Recognition of a GNAT family acetyltransferase by a helical minibinder

A binder that lies across an exposed β-sheet has to cover nonpolar patches while accommodating the charged side chains and backbone groups around them, which lose water as the surfaces meet. The site considered here, on an acetyltransferase (GNAT) family protein from Burkholderiales, posed this problem. Its strands presented valine, leucine and tyrosine beside histidine and lysine, and its bordering loops carried both acidic and basic groups.

Target sequence: MSTPATTSRHQVCSPDAHVELSLNSEGGLAGYTVFNRLVELERRADRYLRAPHSKYDPAYQRRGLATAVYRWGLDAGLCLMTGARQSPGAHALWHALARRYELGYVDLRSKTLRYLGPQVRPQVLDDLHTRMILLGQGWTMDGFCAAAGMR

Starting minibinder, 91 residues: GEEEVKAAEEKIARRLLSIIDNLTEEKLEEAKKWIIDELRKFSFDDRFEIAQALTDRFFKLLIGSTDPRAQEAALKILVLLAQVMNYFGLN

Here is the predicted structure of the unmutated complex.
Amino acid sequence: MSTPATTSRHQVCSPDAHVELSLNSEGGLAGYTVFNRLVELERRADRYLRAPHSKYDPAYQRRGLATAVYRWGLDAGLCLMTGARQSPGAHALWHALARRYELGYVDLRSKTLRYLGPQVRPQVLDDLHTRMILLGQGWTMDGFCAAAGMR
Amino acid sequence: GEEEVKAAEEKIARRLLSIIDNLTEEKLEEAKKWIIDELRKFSFDDRFEIAQALTDRFFKLLIGSTDPRAQEAALKILVLLAQVMNYFGLN
């Protein structure tokens, strides 16, 4: 028994944030993920879109824990969007998820999204308005753009 | 600069620690609004740095504690910090 087992435990801490806890075999916290509603968009997006934030104990990092929680949300039909700034670890996580889920880029200005495509130039990635999205189960990019009212 | 970023981290940490032993939803909401206001004067990158440092600090308290009440309080603060980051588009 060289690696402690982990489990996820659903917890709602606020109407605007859903929290998933990842517990080790001793019941201690290995990490957590928060799925926030997007305050930068109109409330109709709350039906399908979340902004995730994760923090994991270094002892449990790179073991797929955050990936599993994100996949749980995506497989339940949620779409995910990054913030304007992303740590190198978060960036790697999102690109790893892109192997299984559709990833795209959007420009977020004045509560409006504009689709930028499946890839963007590095200078575009540095723009604070550029966000990555991952599409959950049952979504196509055309369907997402229609739901978000993209032009 | 760097001194102002560190001072803000300490100021916010002290405020959060002052309520950690008797958290209510009202205190959490008041603290969230106050932290958002404190961070408005900083650049995007400085807000990210401050929020990450605070998250690291309270996460260490969470994983280092054996007291279930202290663990619950630290988690509520971490969720509050995630909401602050979300407010500024920093997730």

All structures and binding outcomes described here were predicted by computation, and none was measured in an experiment.

In the starting model, the binder's third helix ran past target residues R85, K55, Y32 and L29, and its fourth helix lay against target L21, V19, V34 and H53. A short C-terminal tail reached the target loop around A84. Each round introduced one or two mutations into the current lead, meaning the best design up to that point, and was judged against it.

Round 1. F48S replaced a phenylalanine in the binder's third helix that had rested against target R85. The modelled interaction got stronger, and the variant became the current lead. The serine made no persistent contact with the target. The ring may have crowded the arginine, which also formed a salt bridge with binder D45, so that its contact cost more than it contributed.

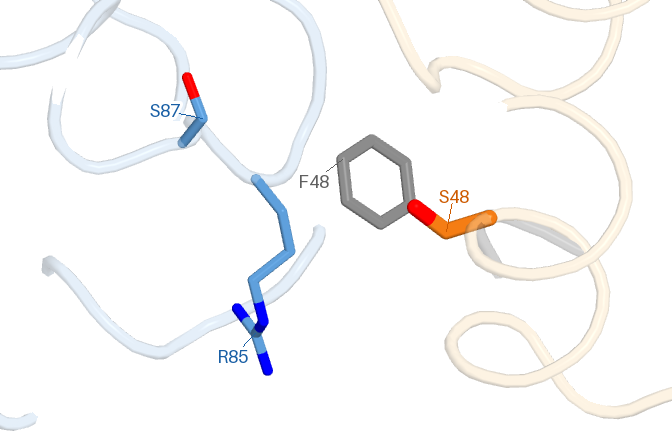
F48S beside target R85 and S87, with the old side chain in gray, the new one in orange and target residues in blue. The close-ups each come from a single predicted structure, whose polar contacts are dashed; a bond that most other predictions lack is treated as absent in the text.

Round 2. Binder F44, one turn earlier in the same helix, lay against target A84, R85 and L128. The mutation F44D was predicted to be damaging and was dropped. The aspartate only grazed target R85 and L128, while in the tail binder L90 met target R85 and binder N91 left target A51. A carboxylate near an arginine can look attractive, but this patch seemed to reward nonpolar coverage more than an added charge.

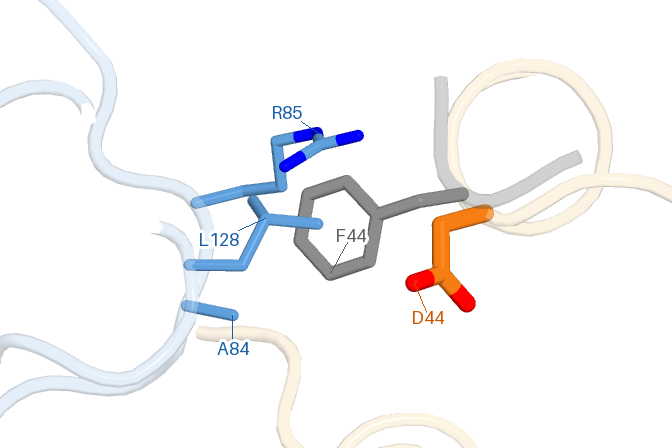
F44D with target A84, R85 and L128.

Round 3. G89F placed an aromatic ring in the binder's tail, where glycine had made a main-chain hydrogen bond to the backbone of target A84. The change was computed to be highly unfavorable, and glycine stayed. The phenylalanine lay on target G83 and made a backbone hydrogen bond to target R131, but the original bond was gone, as were contacts from binder F44, T55 and N91. Glycine probably allowed a close approach or a backbone conformation that the larger residue could not reproduce.

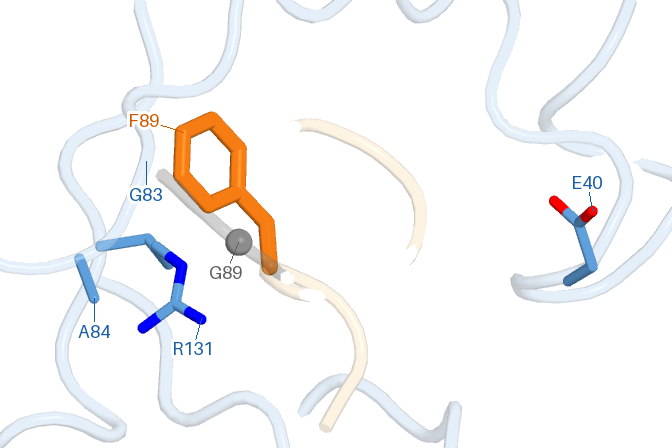
G89F among target E40, G83, A84 and R131.

Round 4. Y87F removed the hydroxyl from a fourth-helix tyrosine that only brushed target V39. It was predicted to be tolerated, with no clear gain, and the current lead stood. Phenylalanine made the same glancing contact, which suggested that the hydroxyl did little for recognition.

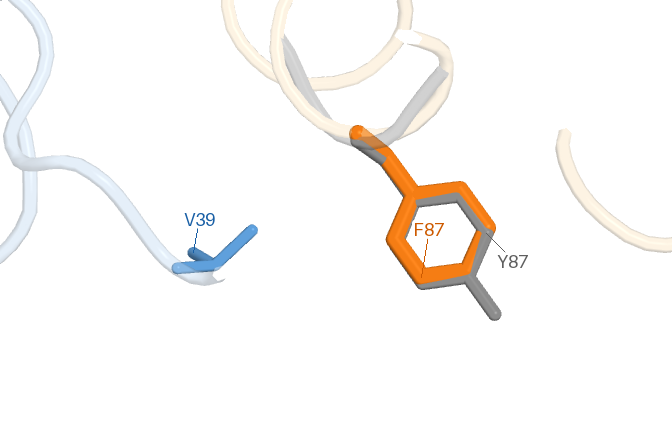
Y87F next to target V39.

Round 5. F59A+N86H altered both contact helices. Binder F59 had nestled among target G31, Y32, K55, Y56 and D57, while binder N86 touched target N36 and hydrogen-bonded to the backbone of target R37. The modelled interaction became far weaker, and the pair was rejected. The variant could not be placed reliably on the target, so its contacts were unknown. Losing the broad aromatic contact was a plausible cause, but histidine might also have disrupted the hydrogen bond, and the two effects could not be separated.

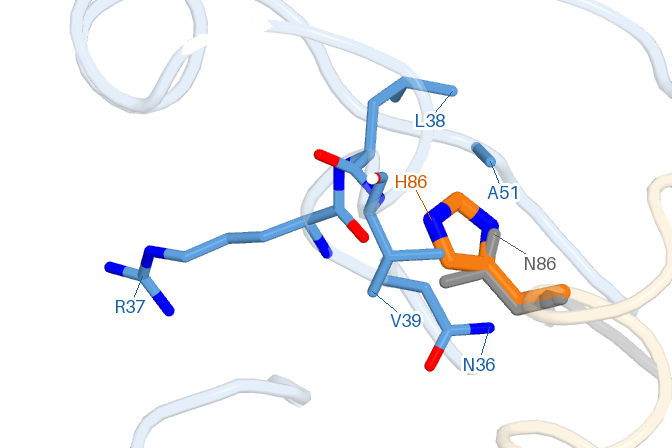
N86H, with the variant laid onto the earlier design's pose, near target N36, R37, L38, V39 and A51.

Round 6. N91Q lengthened the binder's last residue, which had touched target A51, by one methylene group. This was predicted to be advantageous and was carried forward. The glutamine lay against target Q86 instead, and binder V79 gained a contact with target V34. The extra reach probably let the same amide chemistry engage a more suitable part of the target's rim.

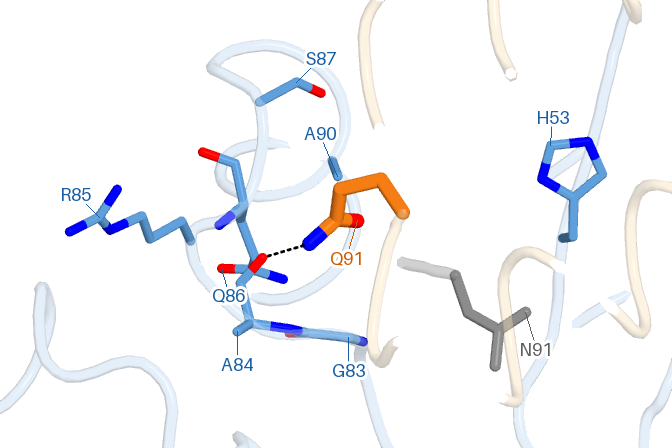
N91Q with target H53, A90 and the loop from G83 to S87.

Round 7. Y87W+L90I changed two peripheral binder residues, Y87 skimming target E40 in the current lead and L90 skimming target G83. Predicted binding was essentially unchanged, and neither mutation was kept. Both replacements remained just as loosely engaged, and binder Q91 lost its contact with target Q86. Enlarging or reshaping these side chains apparently buried little useful surface.

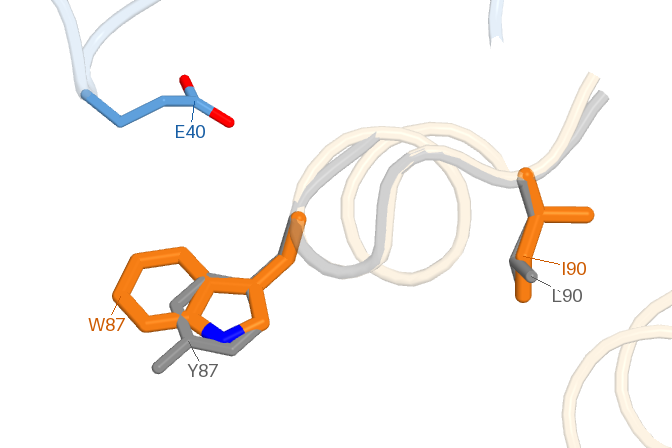
Y87W+L90I, shown with target E40.

Round 8. S48M put a long, flexible side chain at a third-helix position where serine had no lasting target contact. The modelled interaction got weaker, so serine was retained. Methionine leaned on target R85, and the salt bridge between that arginine and binder D45 disappeared. Binder V79 and A82 also lost their respective links to target V34 and N36, although binder Q91 gained one to target T82. Together with the first round, this suggested that bulk at position 48, whether aromatic or aliphatic, interfered with the arginine's placement.

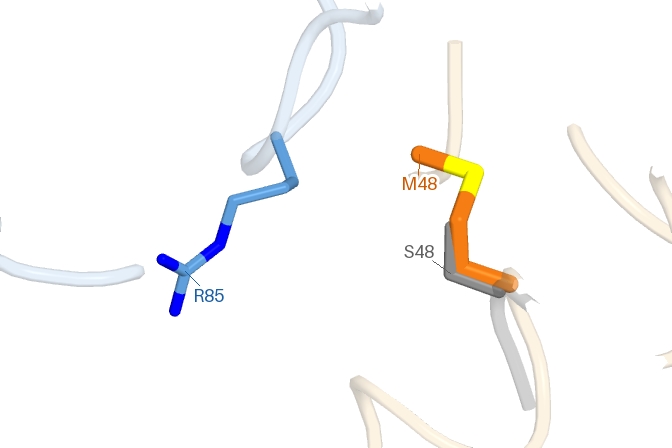
S48M beside target R85.

Round 9. L78S+A82T introduced two hydroxyl groups into the fourth helix. Binder L78 had rested on target Y32, and binder A82 had touched target V34 and H53 while making a backbone hydrogen bond to target N36. The pair was computed to be favorable and entered the current lead. Both new residues kept their packing partners, the threonine hydrogen-bonded to target N36, and binder L62 gained a contact with target Y32. Threonine's methyl and hydroxyl plausibly suited this mixed surface, and the smaller serine may have made room around the tyrosine, but neither mutation was tested alone.

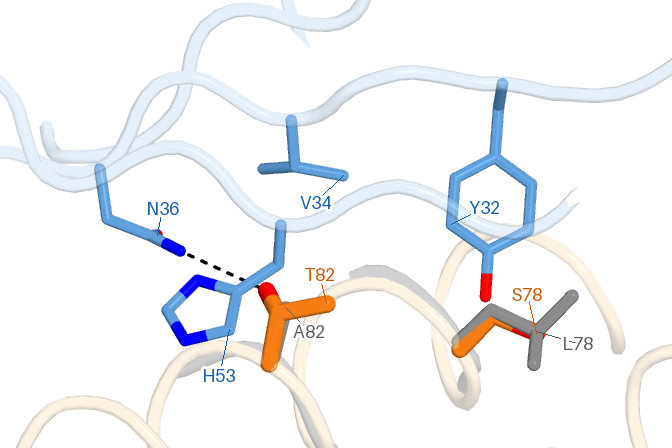
L78S+A82T facing target Y32, V34, N36 and H53.

Round 10. L75P+V79T replaced two nonpolar residues of the fourth helix, which had contacted target L21 and V34, respectively. The combination was predicted to be severely damaging and was discarded. The proline met target V19 and Y32, and the threonine hydrogen-bonded to target N36. Further hydrogen bonds appeared with target G27, L29 and E40, but binder F44 left target A84 and binder L62 left target L29 and Y32. Proline, which lacks a backbone NH, may have distorted the helix, and threonine may have been too polar for its surroundings. The added hydrogen bonds did not compensate.

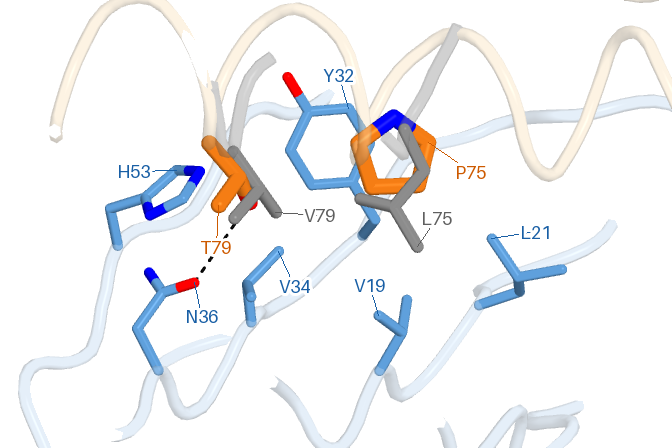
L75P+V79T, with the old binder laid onto the new pose, near target V19, L21, Y32, V34, N36 and H53.

Round 11. V79I added one carbon to the binder valine that touched target V34. The mutation was computed to be neutral, and valine remained. Isoleucine preserved that contact and also reached target V19. The position evidently had room for a slightly larger β-branched hydrocarbon, though the extra contact brought no predicted benefit.

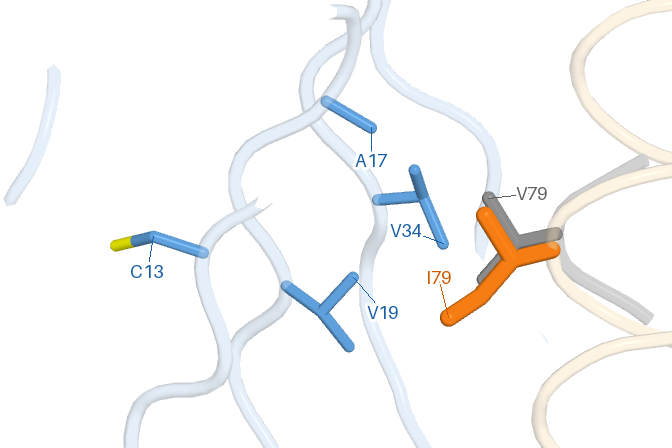
V79I among target C13, A17, V19 and V34.

Round 12. D56Q+I63K changed the charge along the third helix, where binder D56 had formed a salt bridge with target K55 and binder I63 had touched target L29. The modelled interaction held about steady, and the pair was not adopted. Glutamine hydrogen-bonded to target K55, while the new lysine stayed against target L29 and paired with target D57. Binder F59 and L75 each widened their contacts, but binder L62 lost target Y32. One salt bridge had been traded for another, and the gains and losses may have cancelled.

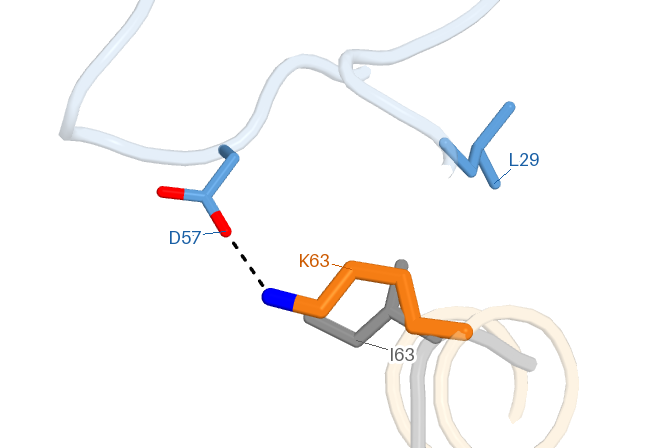
I63K with target L29 and D57.

Round 13. T82A+Q91N restored two starting residues. Binder T82 had touched target V34 and H53 and hydrogen-bonded to target N36. Binder Q91 by now lay along target Q86 and S87, with hydrogen bonds to the target backbone at R85 and S87. The double reversion was computed to be unfavorable and was set aside. Alanine kept the packing without the hydrogen bond, and asparagine kept only the bond to target R85. New contacts elsewhere with target V19 and A17 did not make up the difference. The result agreed with the earlier preference for glutamine, but left the threonine's own contribution unresolved.

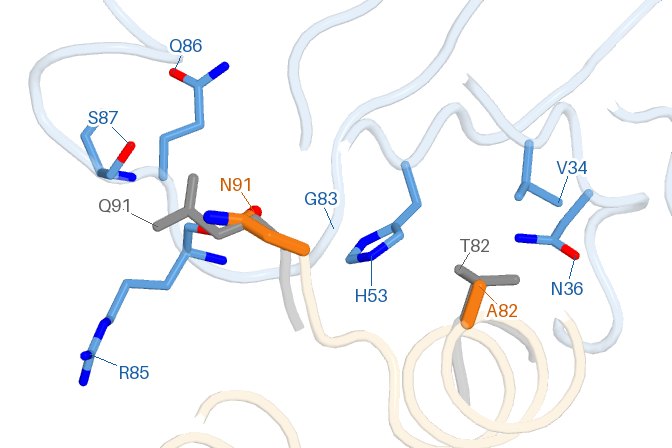
T82A+Q91N with target V34, N36, H53, R85, Q86 and S87.

Round 14. F59M+V79A exchanged the binder ring that spanned target G31, Y32, K55, Y56 and D57 for a flexible chain, and trimmed the valine that touched target V34. The modelled interaction weakened greatly, leaving the current lead in place. Methionine still met target G31, Y32 and K55 but missed Y56 and D57, and alanine made only faint contact with target A17, V19 and N36. Binder L62 also lost its packing. Both mutations probably left the surface less well filled, although their shares of the loss were unknown.

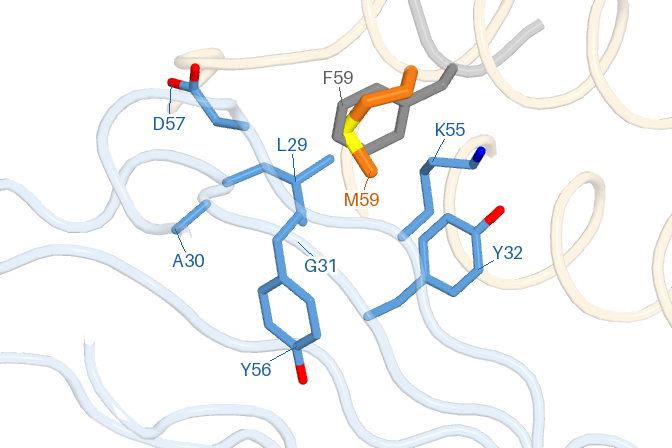
F59M with target L29, A30, G31, Y32, K55, Y56 and D57.

Round 15. E25Y+V79M combined a change in the binder's second helix, where glutamate had no stable target contact, with another replacement of the valine on target V34. The pair was predicted to be strongly damaging and was not kept. The tyrosine likewise stayed clear of the target, while methionine contacted target V19 instead of V34, and binder T55 lost its packing against target K55. A poor fit of the long, unbranched methionine seemed the likelier cause, but an indirect effect of the tyrosine could not be excluded.

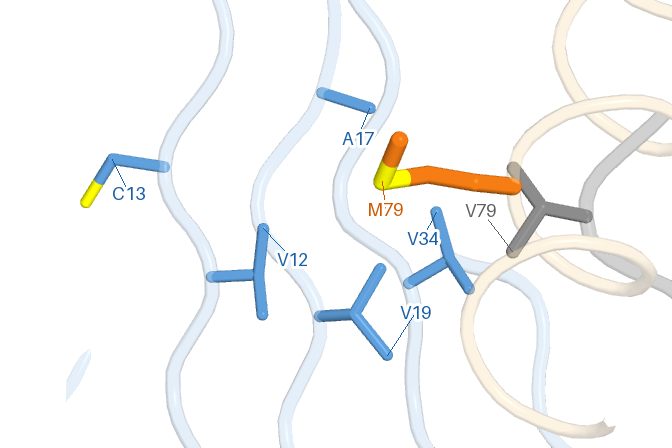
V79M among target V12, C13, A17, V19 and V34.

Round 16. L62K put a charge on the third helix where leucine had covered target L29 and Y32. This single mutation was computed to be very unfavorable, and leucine stayed. Lysine scarcely reached target L29 and no longer met Y32, and binder T55 lost its contact with target K55. Binder F59, I63 and G64 made new contacts nearby, but these apparently could not replace a compact hydrocarbon on a patch where a charged group would be costly to bury.

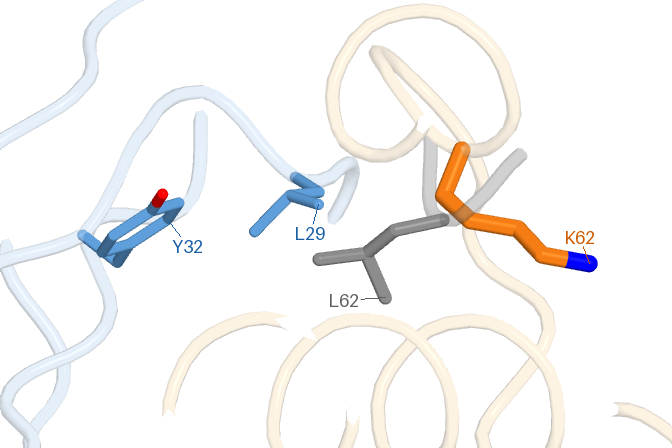
L62K beside target L29 and Y32.

Round 17. Q52S shortened a third-helix glutamine that had no consistent partner on the target. It was predicted to be tolerated without improving on the current lead, and was not retained. Serine found no steady partner either, as expected for a position with little role in recognition.

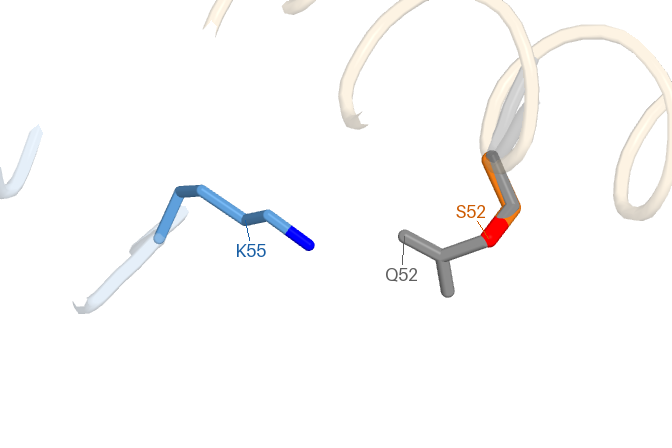
Q52S near target K55.

The best design overall was the one reached in round 9, which carried F48S+L78S+A82T+N91Q. Its modelled interaction was far stronger than that of the starting design, and its interface was predicted with confidence.

Final sequence: GEEEVKAAEEKIARRLLSIIDNLTEEKLEEAKKWIIDELRKFSFDDRSEIAQALTDRFFKLLIGSTDPRAQEAALKISVLLTQVMNYFGLQ

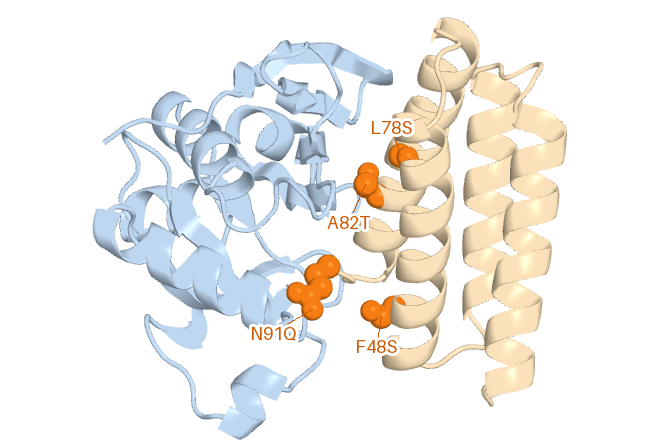
The whole final complex, with the target in pale blue, the binder in pale orange and the side chains that differ from the start as orange spheres.

For this target, the predictions favored a well-fitted nonpolar face, with binder F59 across target Y32 and its neighbors, binder L62 on target L29 and Y32, and binder F44 against target A84, R85 and L128. On the fourth helix, binder L75 covered target L21, and either valine or isoleucine served at position 79 opposite target V34. The case for F44 and L62 rested on single mutations, whereas that for F59 and L75 came only from pairs.

Around that face, the predictions favored polar groups of suitable size and reach. These included a small serine at binder position 48, leaving target R85 free to pair with binder D45, and the combination of binder S78 and T82 facing target Y32 and N36. The tail fared best with glycine at 89 and glutamine at 91 against the target loop from A84 to S87, while binder positions 52, 56, 63, 87 and 90 accepted the replacements tried. The models argued against charge at binder positions 44 and 62 and bulk at 48 and 89, and less conclusively against proline at 75, loss of the ring at 59, or anything tried at 79 other than a branched hydrocarbon.